# Reading a minibinder's interface with an integrase domain

The target is an integrase catalytic domain-containing protein from Xanthomonadaceae.

Target sequence: MTEPDTAWASDFTFIRTHEGWMYLAVVIDLFSRQVVGWAMRDRADTELVVQALLSAVWRRKPNAGCLVHSDQGSVYTSDDWQSFLASHGLVCSMSRRGNCHDNAPMESFFGLLKRERIRRRIYPTKDAARAEVFDYIEMFYNPNRRHGSTGDLSPVEFERRYAQRGS

Starting binder: NKKDSEEEIKPLKIFISHLKRMIKNLKSRIKYFKELSKNNGGDPEIEKEIKFYEELLEDFSEEFEEIKKELEEYEKKQ

Here is the predicted structure of the unmutated complex.
């Protein structure tokens, strides 16, 4: 990818709490590795992934034609998911078979979240898990977590430098 | 009770499917970087990438086994 908001990946994971499981869906920009949208629910359903994508669309306001890569699980194959993509001018990559390298930012993000913040914790409540995820994504990962793949820059800083060069 | 078990089972099956895909992709990526490392005489940066992906693979594999075990417990309750 050579610029932001041309291709996104979406996937989800779940987090243990003493009140039950929480499910975290994220949308990651494949240029900068930024999490551009996310949502948490206590069900792994279409609404979960739609809410994550809606937050990304609201935050980024991508041009028509932005690709959204997802796996072929039942949540991402639903008519509701595909209708939502179409209504916002997004293009489903699943019909072209997402390639395995497009999922590397997602695998890295979930792996880092688990190693750096969640580890083996079982959070006391669903709200506690939500607060931890918010802090990790918005207060650490996006603004401050440096990556070798982006020249030792955080996702936010990488996009900022791209925007400065383009102006 | 049976309906409660089914509501717990369906999300676990979906998550197992996603974990399987992540594990498969990581294994392929590790093979790719190991070949790259052989061709480049053990470049330290390539070796760091291999170690990172191997740690992720271990983490996802452990999670996969935990989720499978939990699914099996719910299926026994049927």
């Amino acid at each position: 990818m050579t610029e932001p908001d041309t291709a996104w990946a979406s996937d989800f994971t779940f987090i243990r709490t003493h009140e039950g499981w929480m499910y975290l869906a994220v949308v990651i920009d494949l240029f900068s590795r930024q999490v551009v949208g996310w949502a948490m629910r206590d069900r792994a359903d279409t609404e979960l992934v739609v809410q994550a994508l809606l937050s990304a669309v609201w935050r980024r306001k991508p041009n028509a034609g932005c690709l959204v890569h997802s796996d072929q699980g039942s949540v991402y194959t639903s008519d509701d998911w595909q209708s939502f993509l179409a209504s916002h001018g997004l293009v489903c990559s699943m019909s072209r078979r997402g390639n395995c390298h497009d999922n590397a930012p997602m695998e890295s993000f979930f792996g880092l979240l688990k190693r750096e913040r969640i580890r083996r914790r079982i959070y006391p409540t669903k709200d506690a898990a939500r607060a931890e995820v918010f802090d990790y994504i918005e207060m650490f990962y996006n603004p401050n977590r440096r990556h070798g793949s982006t020249g030792d820059l955080s996702p936010v800083e990488f996009e900022r430098r791209y925007a400065q060069r383009g102006s | 009770n049976k309906k409660d078990s089914e509501e717990e089972i369906k999300p676990l099956k979906i998550f197992i499917s996603h974990l399987k895909r992540m594990i498969k992709n990581l294994k392929s990526r590790i093979k790719y970087f190991k070949e790259l490392s052989k061709n480049n005489g053990g470049d330290p940066e390539i070796e760091k990438e291999i170690k990172f992906y191997e740690e992720l693979l271990e983490d996802f594999s452990e999670e996969f086994e935990e989720i499978k075990k939990e699914l099996e417990e719910y299926e026994k309750k049927q």

All structures and outcomes here are computed predictions, with nothing measured experimentally.

## Across the two helices

Does Arg29→Ile, in the binder's first helix, help or harm predicted binding? It helps. Arginine forms a salt bridge with target Glu107, hydrogen-bonds to the Cys100 backbone and touches Ala104. Isoleucine trades the polar bonds for packing against all three and Asn103, while binder Tyr32, Tyr53 and Phe60 gain contacts. A compact nonpolar group seems to suit this patch. The mutant becomes the template, the best design so far, on which the next trial builds.

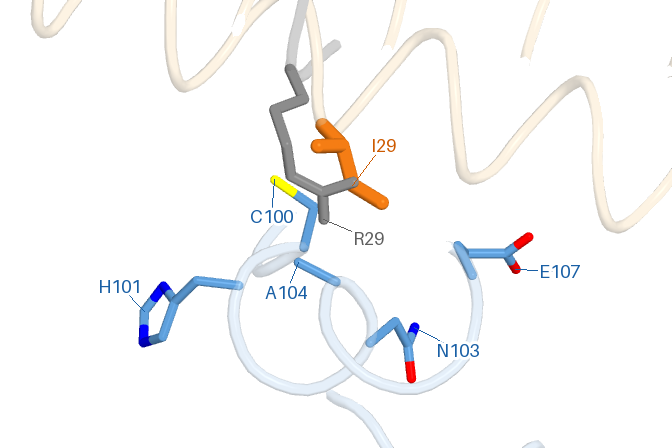
Arg29→Ile beside target Cys100, Asn103, Ala104 and Glu107, with the old side chain gray, the new one orange and target residues blue. Dashes in these pictures mark polar contacts in a single prediction; the text counts only contacts that most of the models share.

Does Leu56→Met, in the second helix, cost any modelled binding? Yes, the predicted loss is large. Leucine rests against target Gly111, whereas the methionine variant cannot be placed on the target with confidence. Branched leucine may fit over the glycine better than a long, flexible chain, but no reliable contacts exist to check this. Leucine stays.

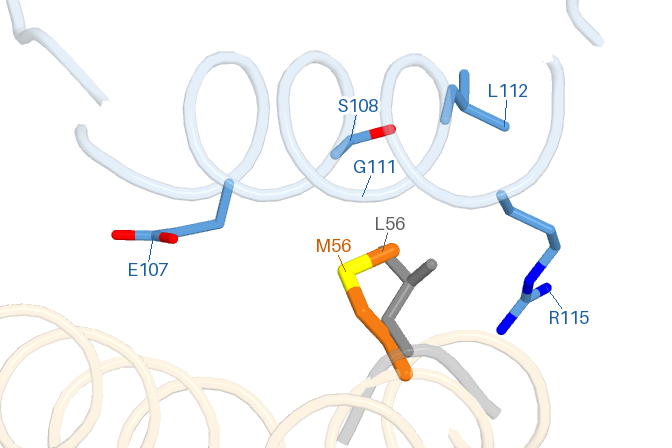
Leu56→Met near target Ser108, Gly111, Leu112 and Arg115.

Relative to the template, would His18→Leu be expected to raise or lower binding? Lower it, the prediction says. Both first-helix side chains touch target Thr13 and Phe14, but only histidine hydrogen-bonds to Thr13. Losing that bond plausibly explains the decline, and histidine is kept.

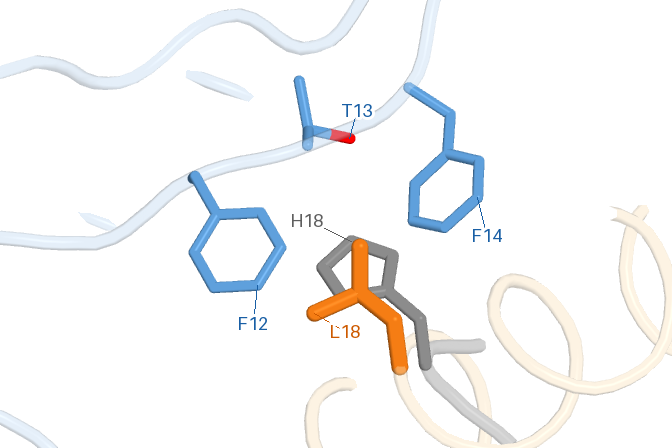
His18→Leu beside target Phe12, Thr13 and Phe14.

## Strand contacts and charged sites

After Phe15→Val, in the first helix, does predicted binding go down? No, it goes up. Valine preserves the packing against target Phe14 and Trp21. Binder Leu19 and Glu63 now reach that phenylalanine, while Ile14 loses it, so the smaller residue may let its neighbors settle differently. Valine joins the template.

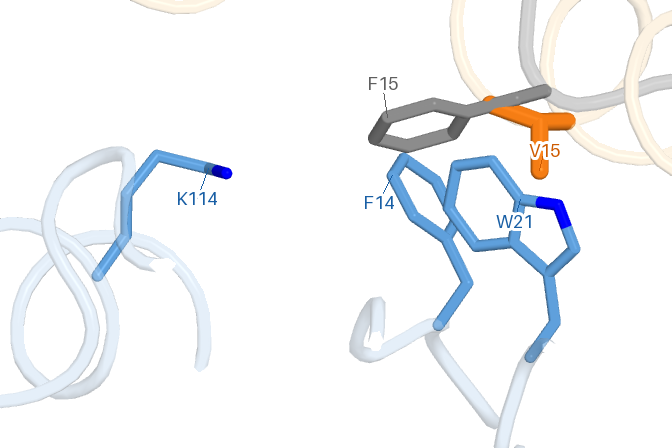
Phe15→Val near target Phe14, Trp21 and Lys114.

Is Glu66→Asp harmful or helpful? Neither, the prediction suggests. Either acid pairs with target Arg120 from the second helix, so the flexible arginine apparently accommodates a shorter partner. The template keeps glutamate.

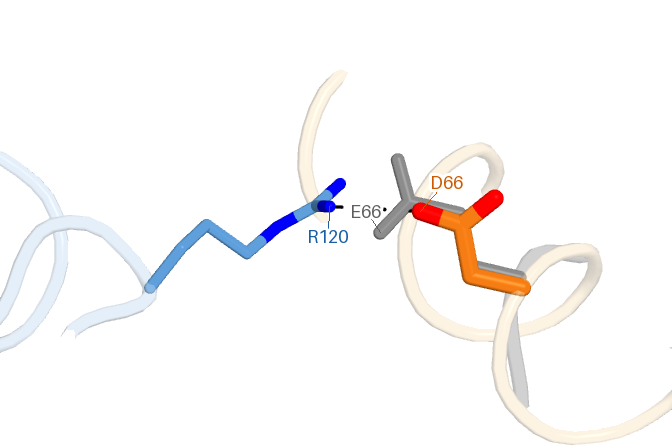
Glu66→Asp beside target Arg120.

If Met22→Arg is introduced, is binding predicted to drop? No, it is predicted to rise. From the first helix, methionine simply leans on target Phe110. Arginine retains that contact, packs and forms a salt bridge with Glu107, and hydrogen-bonds to the Phe12 backbone. Its long stem and charged tip seem well matched to this partly oily, partly acidic site. It is carried forward.

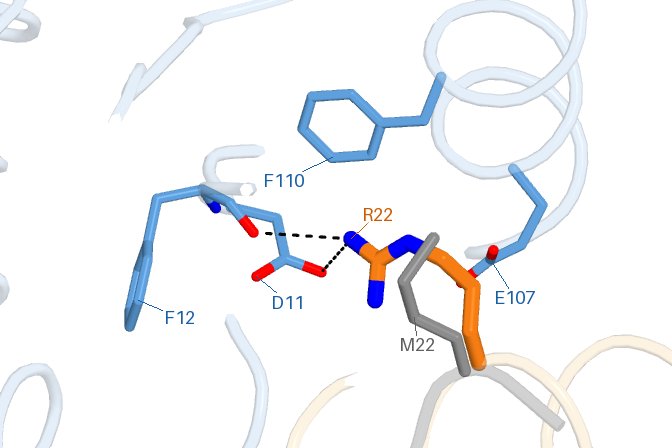
Met22→Arg among target Asp11, Phe12, Glu107 and Phe110.

## The rim and its aromatic residues

Does Glu75→Leu help or harm predicted binding? Neither, really. This position, near the end of the second helix, makes no lasting target contact with either side chain. Binder Lys24 is no longer close to the like-charged target Arg97, to no evident benefit. The mutation is set aside.

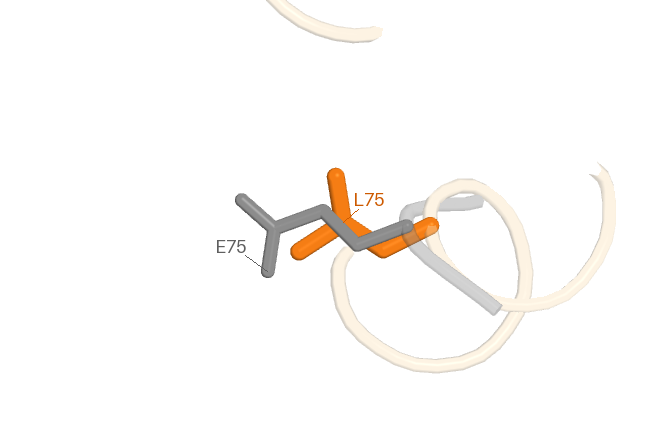
Glu75→Leu, with no target residue near enough to draw.

Does Ile14→Phe cost anything at the interface? No, it gains predicted binding. Isoleucine, in the first helix, only grazes target Tyr23, while phenylalanine packs against Phe12, Tyr23 and Ala44. The larger ring probably fills a hydrophobic space that isoleucine leaves open. Binder Tyr53 and Phe60 also add contacts, though Leu56 loses target Arg115. The template takes phenylalanine.

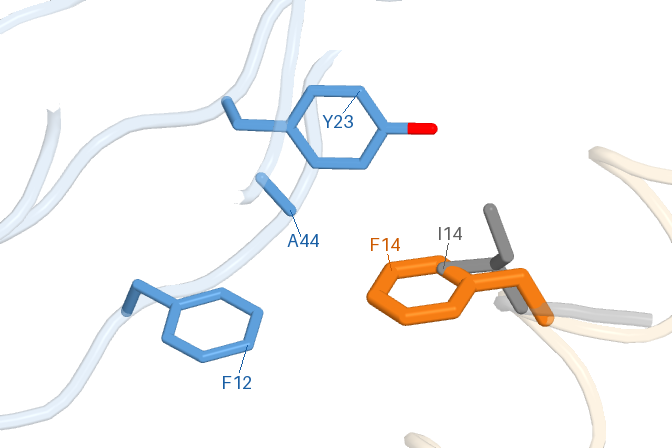
Ile14→Phe beside target Phe12, Tyr23 and Ala44.

Would Tyr32→Trp be expected to raise or lower binding? Neither; it would likely leave it unchanged. Tyrosine, in the first helix, touches target Cys100, and tryptophan extends to His101 as well. Binder Arg22 meanwhile stops packing against target Glu107, perhaps offsetting the added surface. Tyrosine remains.

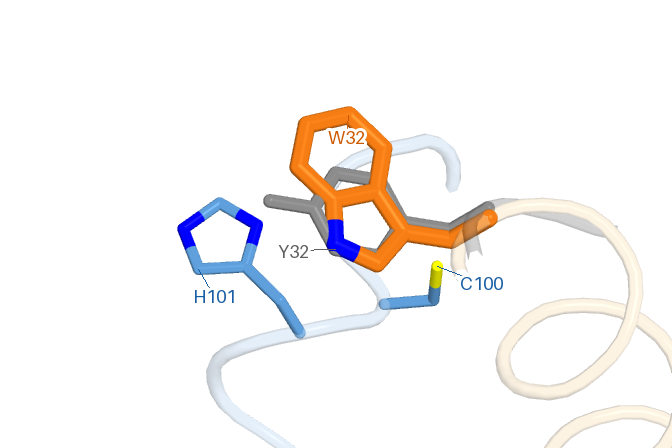
Tyr32→Trp beside target Cys100 and His101.

Does computed binding fall after Leu19→Ala? No, it stays level. Even alanine reaches target Phe14 from the first helix, and binder Ile67 now touches that ring too. Leucine's bulk appears dispensable, but with no gain the template is unchanged.

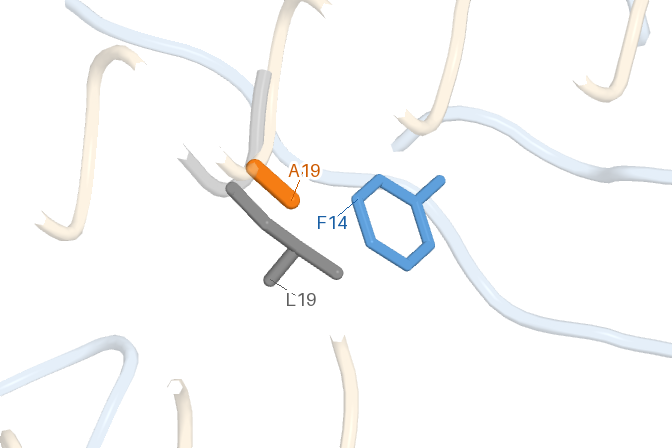
Leu19→Ala beside target Phe14.

## Along the target's helical face

Is Ile29→Val harmful or helpful? Apparently neither, as modelled. Valine holds on to target Asn103 and Ala104 but gives up Cys100 and Glu107. Since both branched residues fare better than the original arginine, nonpolar packing near Asn103 and Ala104 may be what counts. Isoleucine is retained.

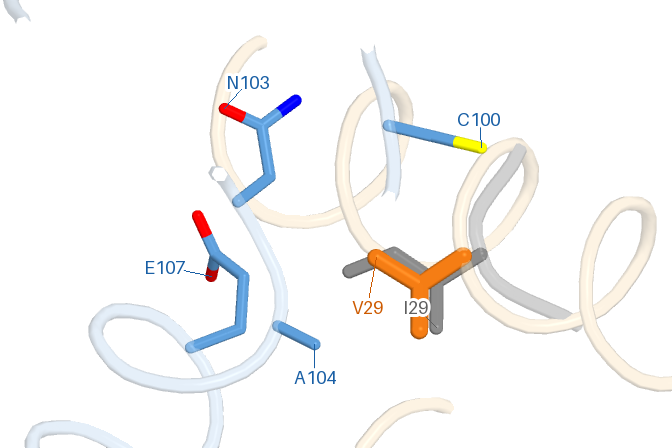
Ile29→Val near target Cys100, Asn103, Ala104 and Glu107.

With Phe52→Tyr in the second helix, is binding predicted to drop? Yes, it is. Both rings lie against target Ser108 and Leu112, and tyrosine adds hydrogen bonds to the serine and its backbone. Binder Leu56 regains target Arg115, but Tyr53 loses packing against Ala104 and Phe60 against Phe110. Accommodating the hydroxyl may disturb the helix's fit more than the new bonds repay. Phenylalanine stays.

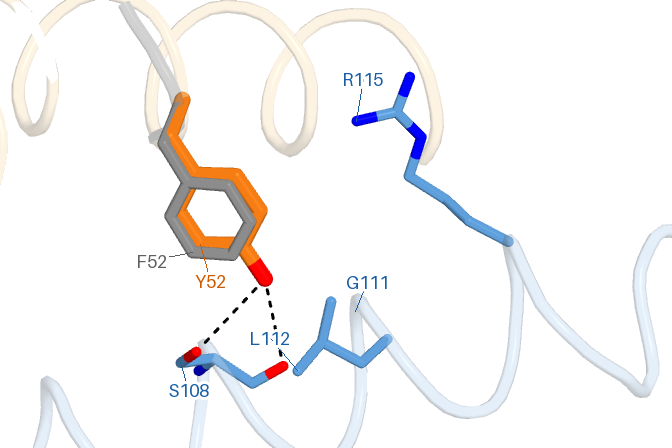
Phe52→Tyr near target Ser108, Gly111, Leu112 and Arg115.

Does Phe60→Met help or harm? Neither, as far as predicted binding goes. The second-helix ring covers target Phe110, Gly111 and Lys114, whereas methionine merely brushes Glu107. Binder Arg22 exchanges its bonds to target Asp11 and Phe12 for one to Thr13, Phe52 and Ile67 gain packing, and Tyr53 loses some. These shifts do not clearly explain why losing the ring is tolerated. The mutation is not adopted.

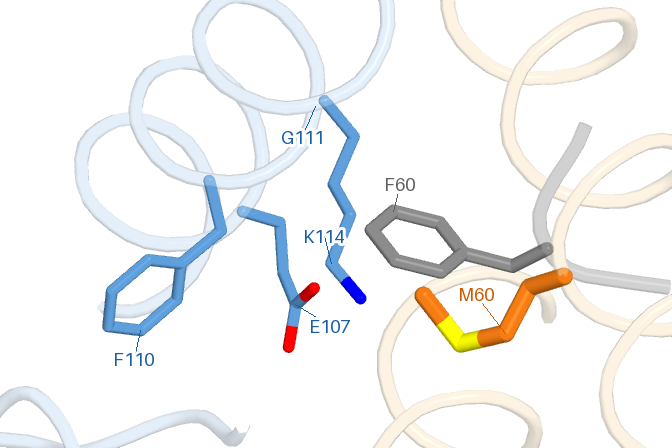
Phe60→Met near target Glu107, Phe110, Gly111 and Lys114.

Is Arg22→Tyr expected to cost any binding? Yes, binding is predicted to weaken. Tyrosine keeps the hydrogen bond to the target's Phe12 backbone and the contact with Phe110, but cannot make the salt bridges that arginine now forms with Asp11 and Glu107. Binder Ile29, Tyr53 and Phe60 also lose contacts. Arginine outperforms both neutral alternatives, which points to its charge, and it remains in place.

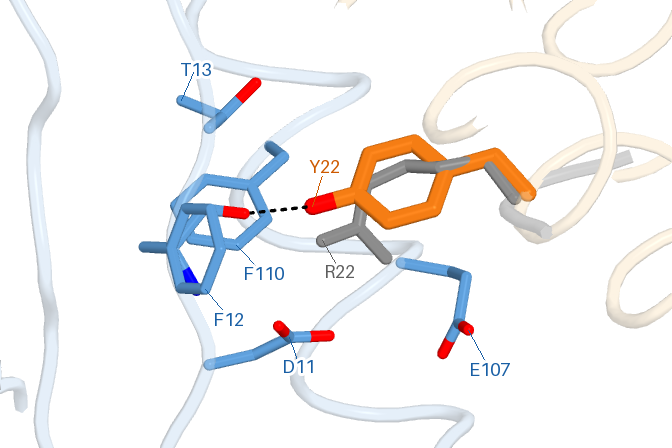
Arg22→Tyr among target Asp11, Phe12, Glu107 and Phe110.

## The flanks of the first helix

Compared with the template, would Ser28→Phe be predicted to raise or lower binding? Most likely neither. Serine scarcely reaches target Cys100; phenylalanine lies against Gly98, while binder Arg22 loses its packing against target Glu107. A ring at this edge seems to offer little, so serine is kept.

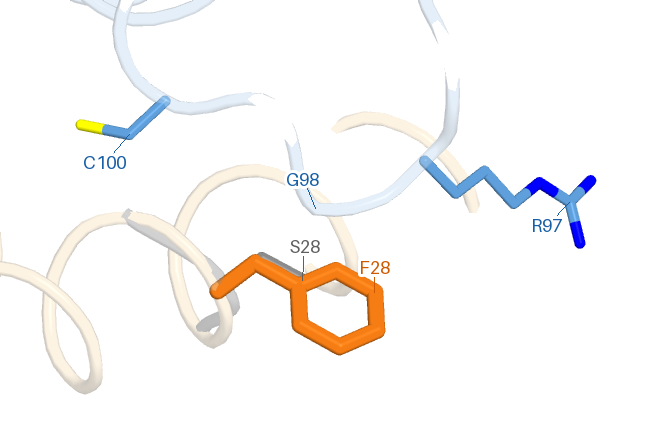
Ser28→Phe near target Arg97, Gly98 and Cys100.

After the reversal Val15→Phe, does predicted binding go down? No, it stays level. Both residues contact target Phe14 and Trp21. Binder Leu12 and Phe14 gain contacts with this pair, while Leu19 and Glu63 lose theirs. Valine's earlier advantage may depend on its surroundings, since binder positions 14 and 22 have changed in the meantime. The template keeps valine.

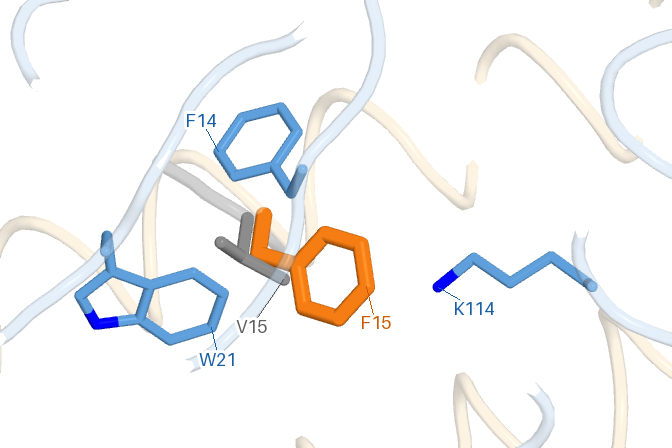
Val15→Phe near target Phe14, Trp21 and Lys114.

Is Leu12→Phe harmful or helpful? Neither, judging by the prediction. Leucine skims target Arg16 and Trp21; phenylalanine packs against Trp21, and binder Ile67 picks up target Phe14. The added contact may be too peripheral to matter, and leucine stays.

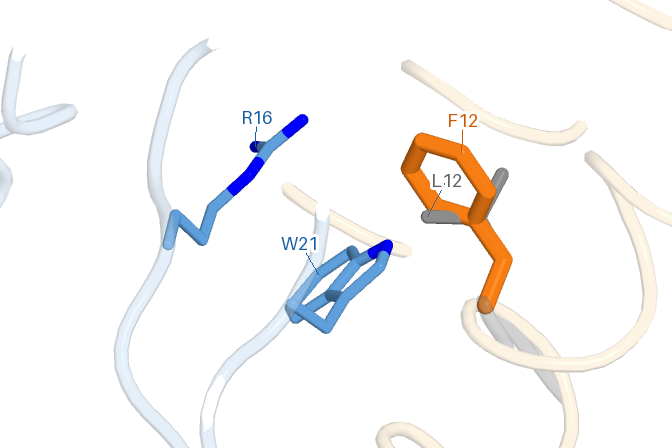
Leu12→Phe beside target Arg16 and Trp21.

## What this target wants

The best design combines Ile14→Phe, Phe15→Val, Met22→Arg and Arg29→Ile. It has a confidently modelled interface and is predicted to bind far better than the starting design.

Final binder: NKKDSEEEIKPLKFVISHLKRRIKNLKSIIKYFKELSKNNGGDPEIEKEIKFYEELLEDFSEEFEEIKKELEEYEKKQ

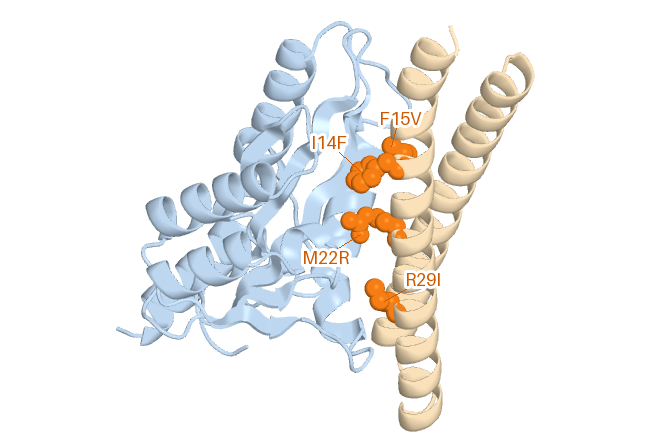
The final complex, with the target pale blue, the binder pale orange and side chains that differ from the start as orange spheres.

On the binder's first helix, the predictions favor an aromatic ring at 14 against target Phe12, Tyr23 and Ala44, and histidine over leucine at 18. They favor arginine at 22, between target Asp11 and Glu107, and a branched nonpolar residue at 29, against Asn103 and Ala104. Position 15 accepts valine or phenylalanine in the final setting.

On the second helix, they favor phenylalanine at 52 against target Ser108 and Leu112, and leucine at 56 over Gly111, while 60 tolerates methionine. Binder acids at 55, 59, 62, 63, 66 and 70 pair with target Arg16, Lys114, Arg115 and Arg120, though no trial tests removing those charges.

The predictions argue most strongly against methionine at 56, and also against leucine at 18, a neutral residue at 22 and tyrosine at 52. Extra bulk at 12, 28 or 32 adds contact without improving predicted binding.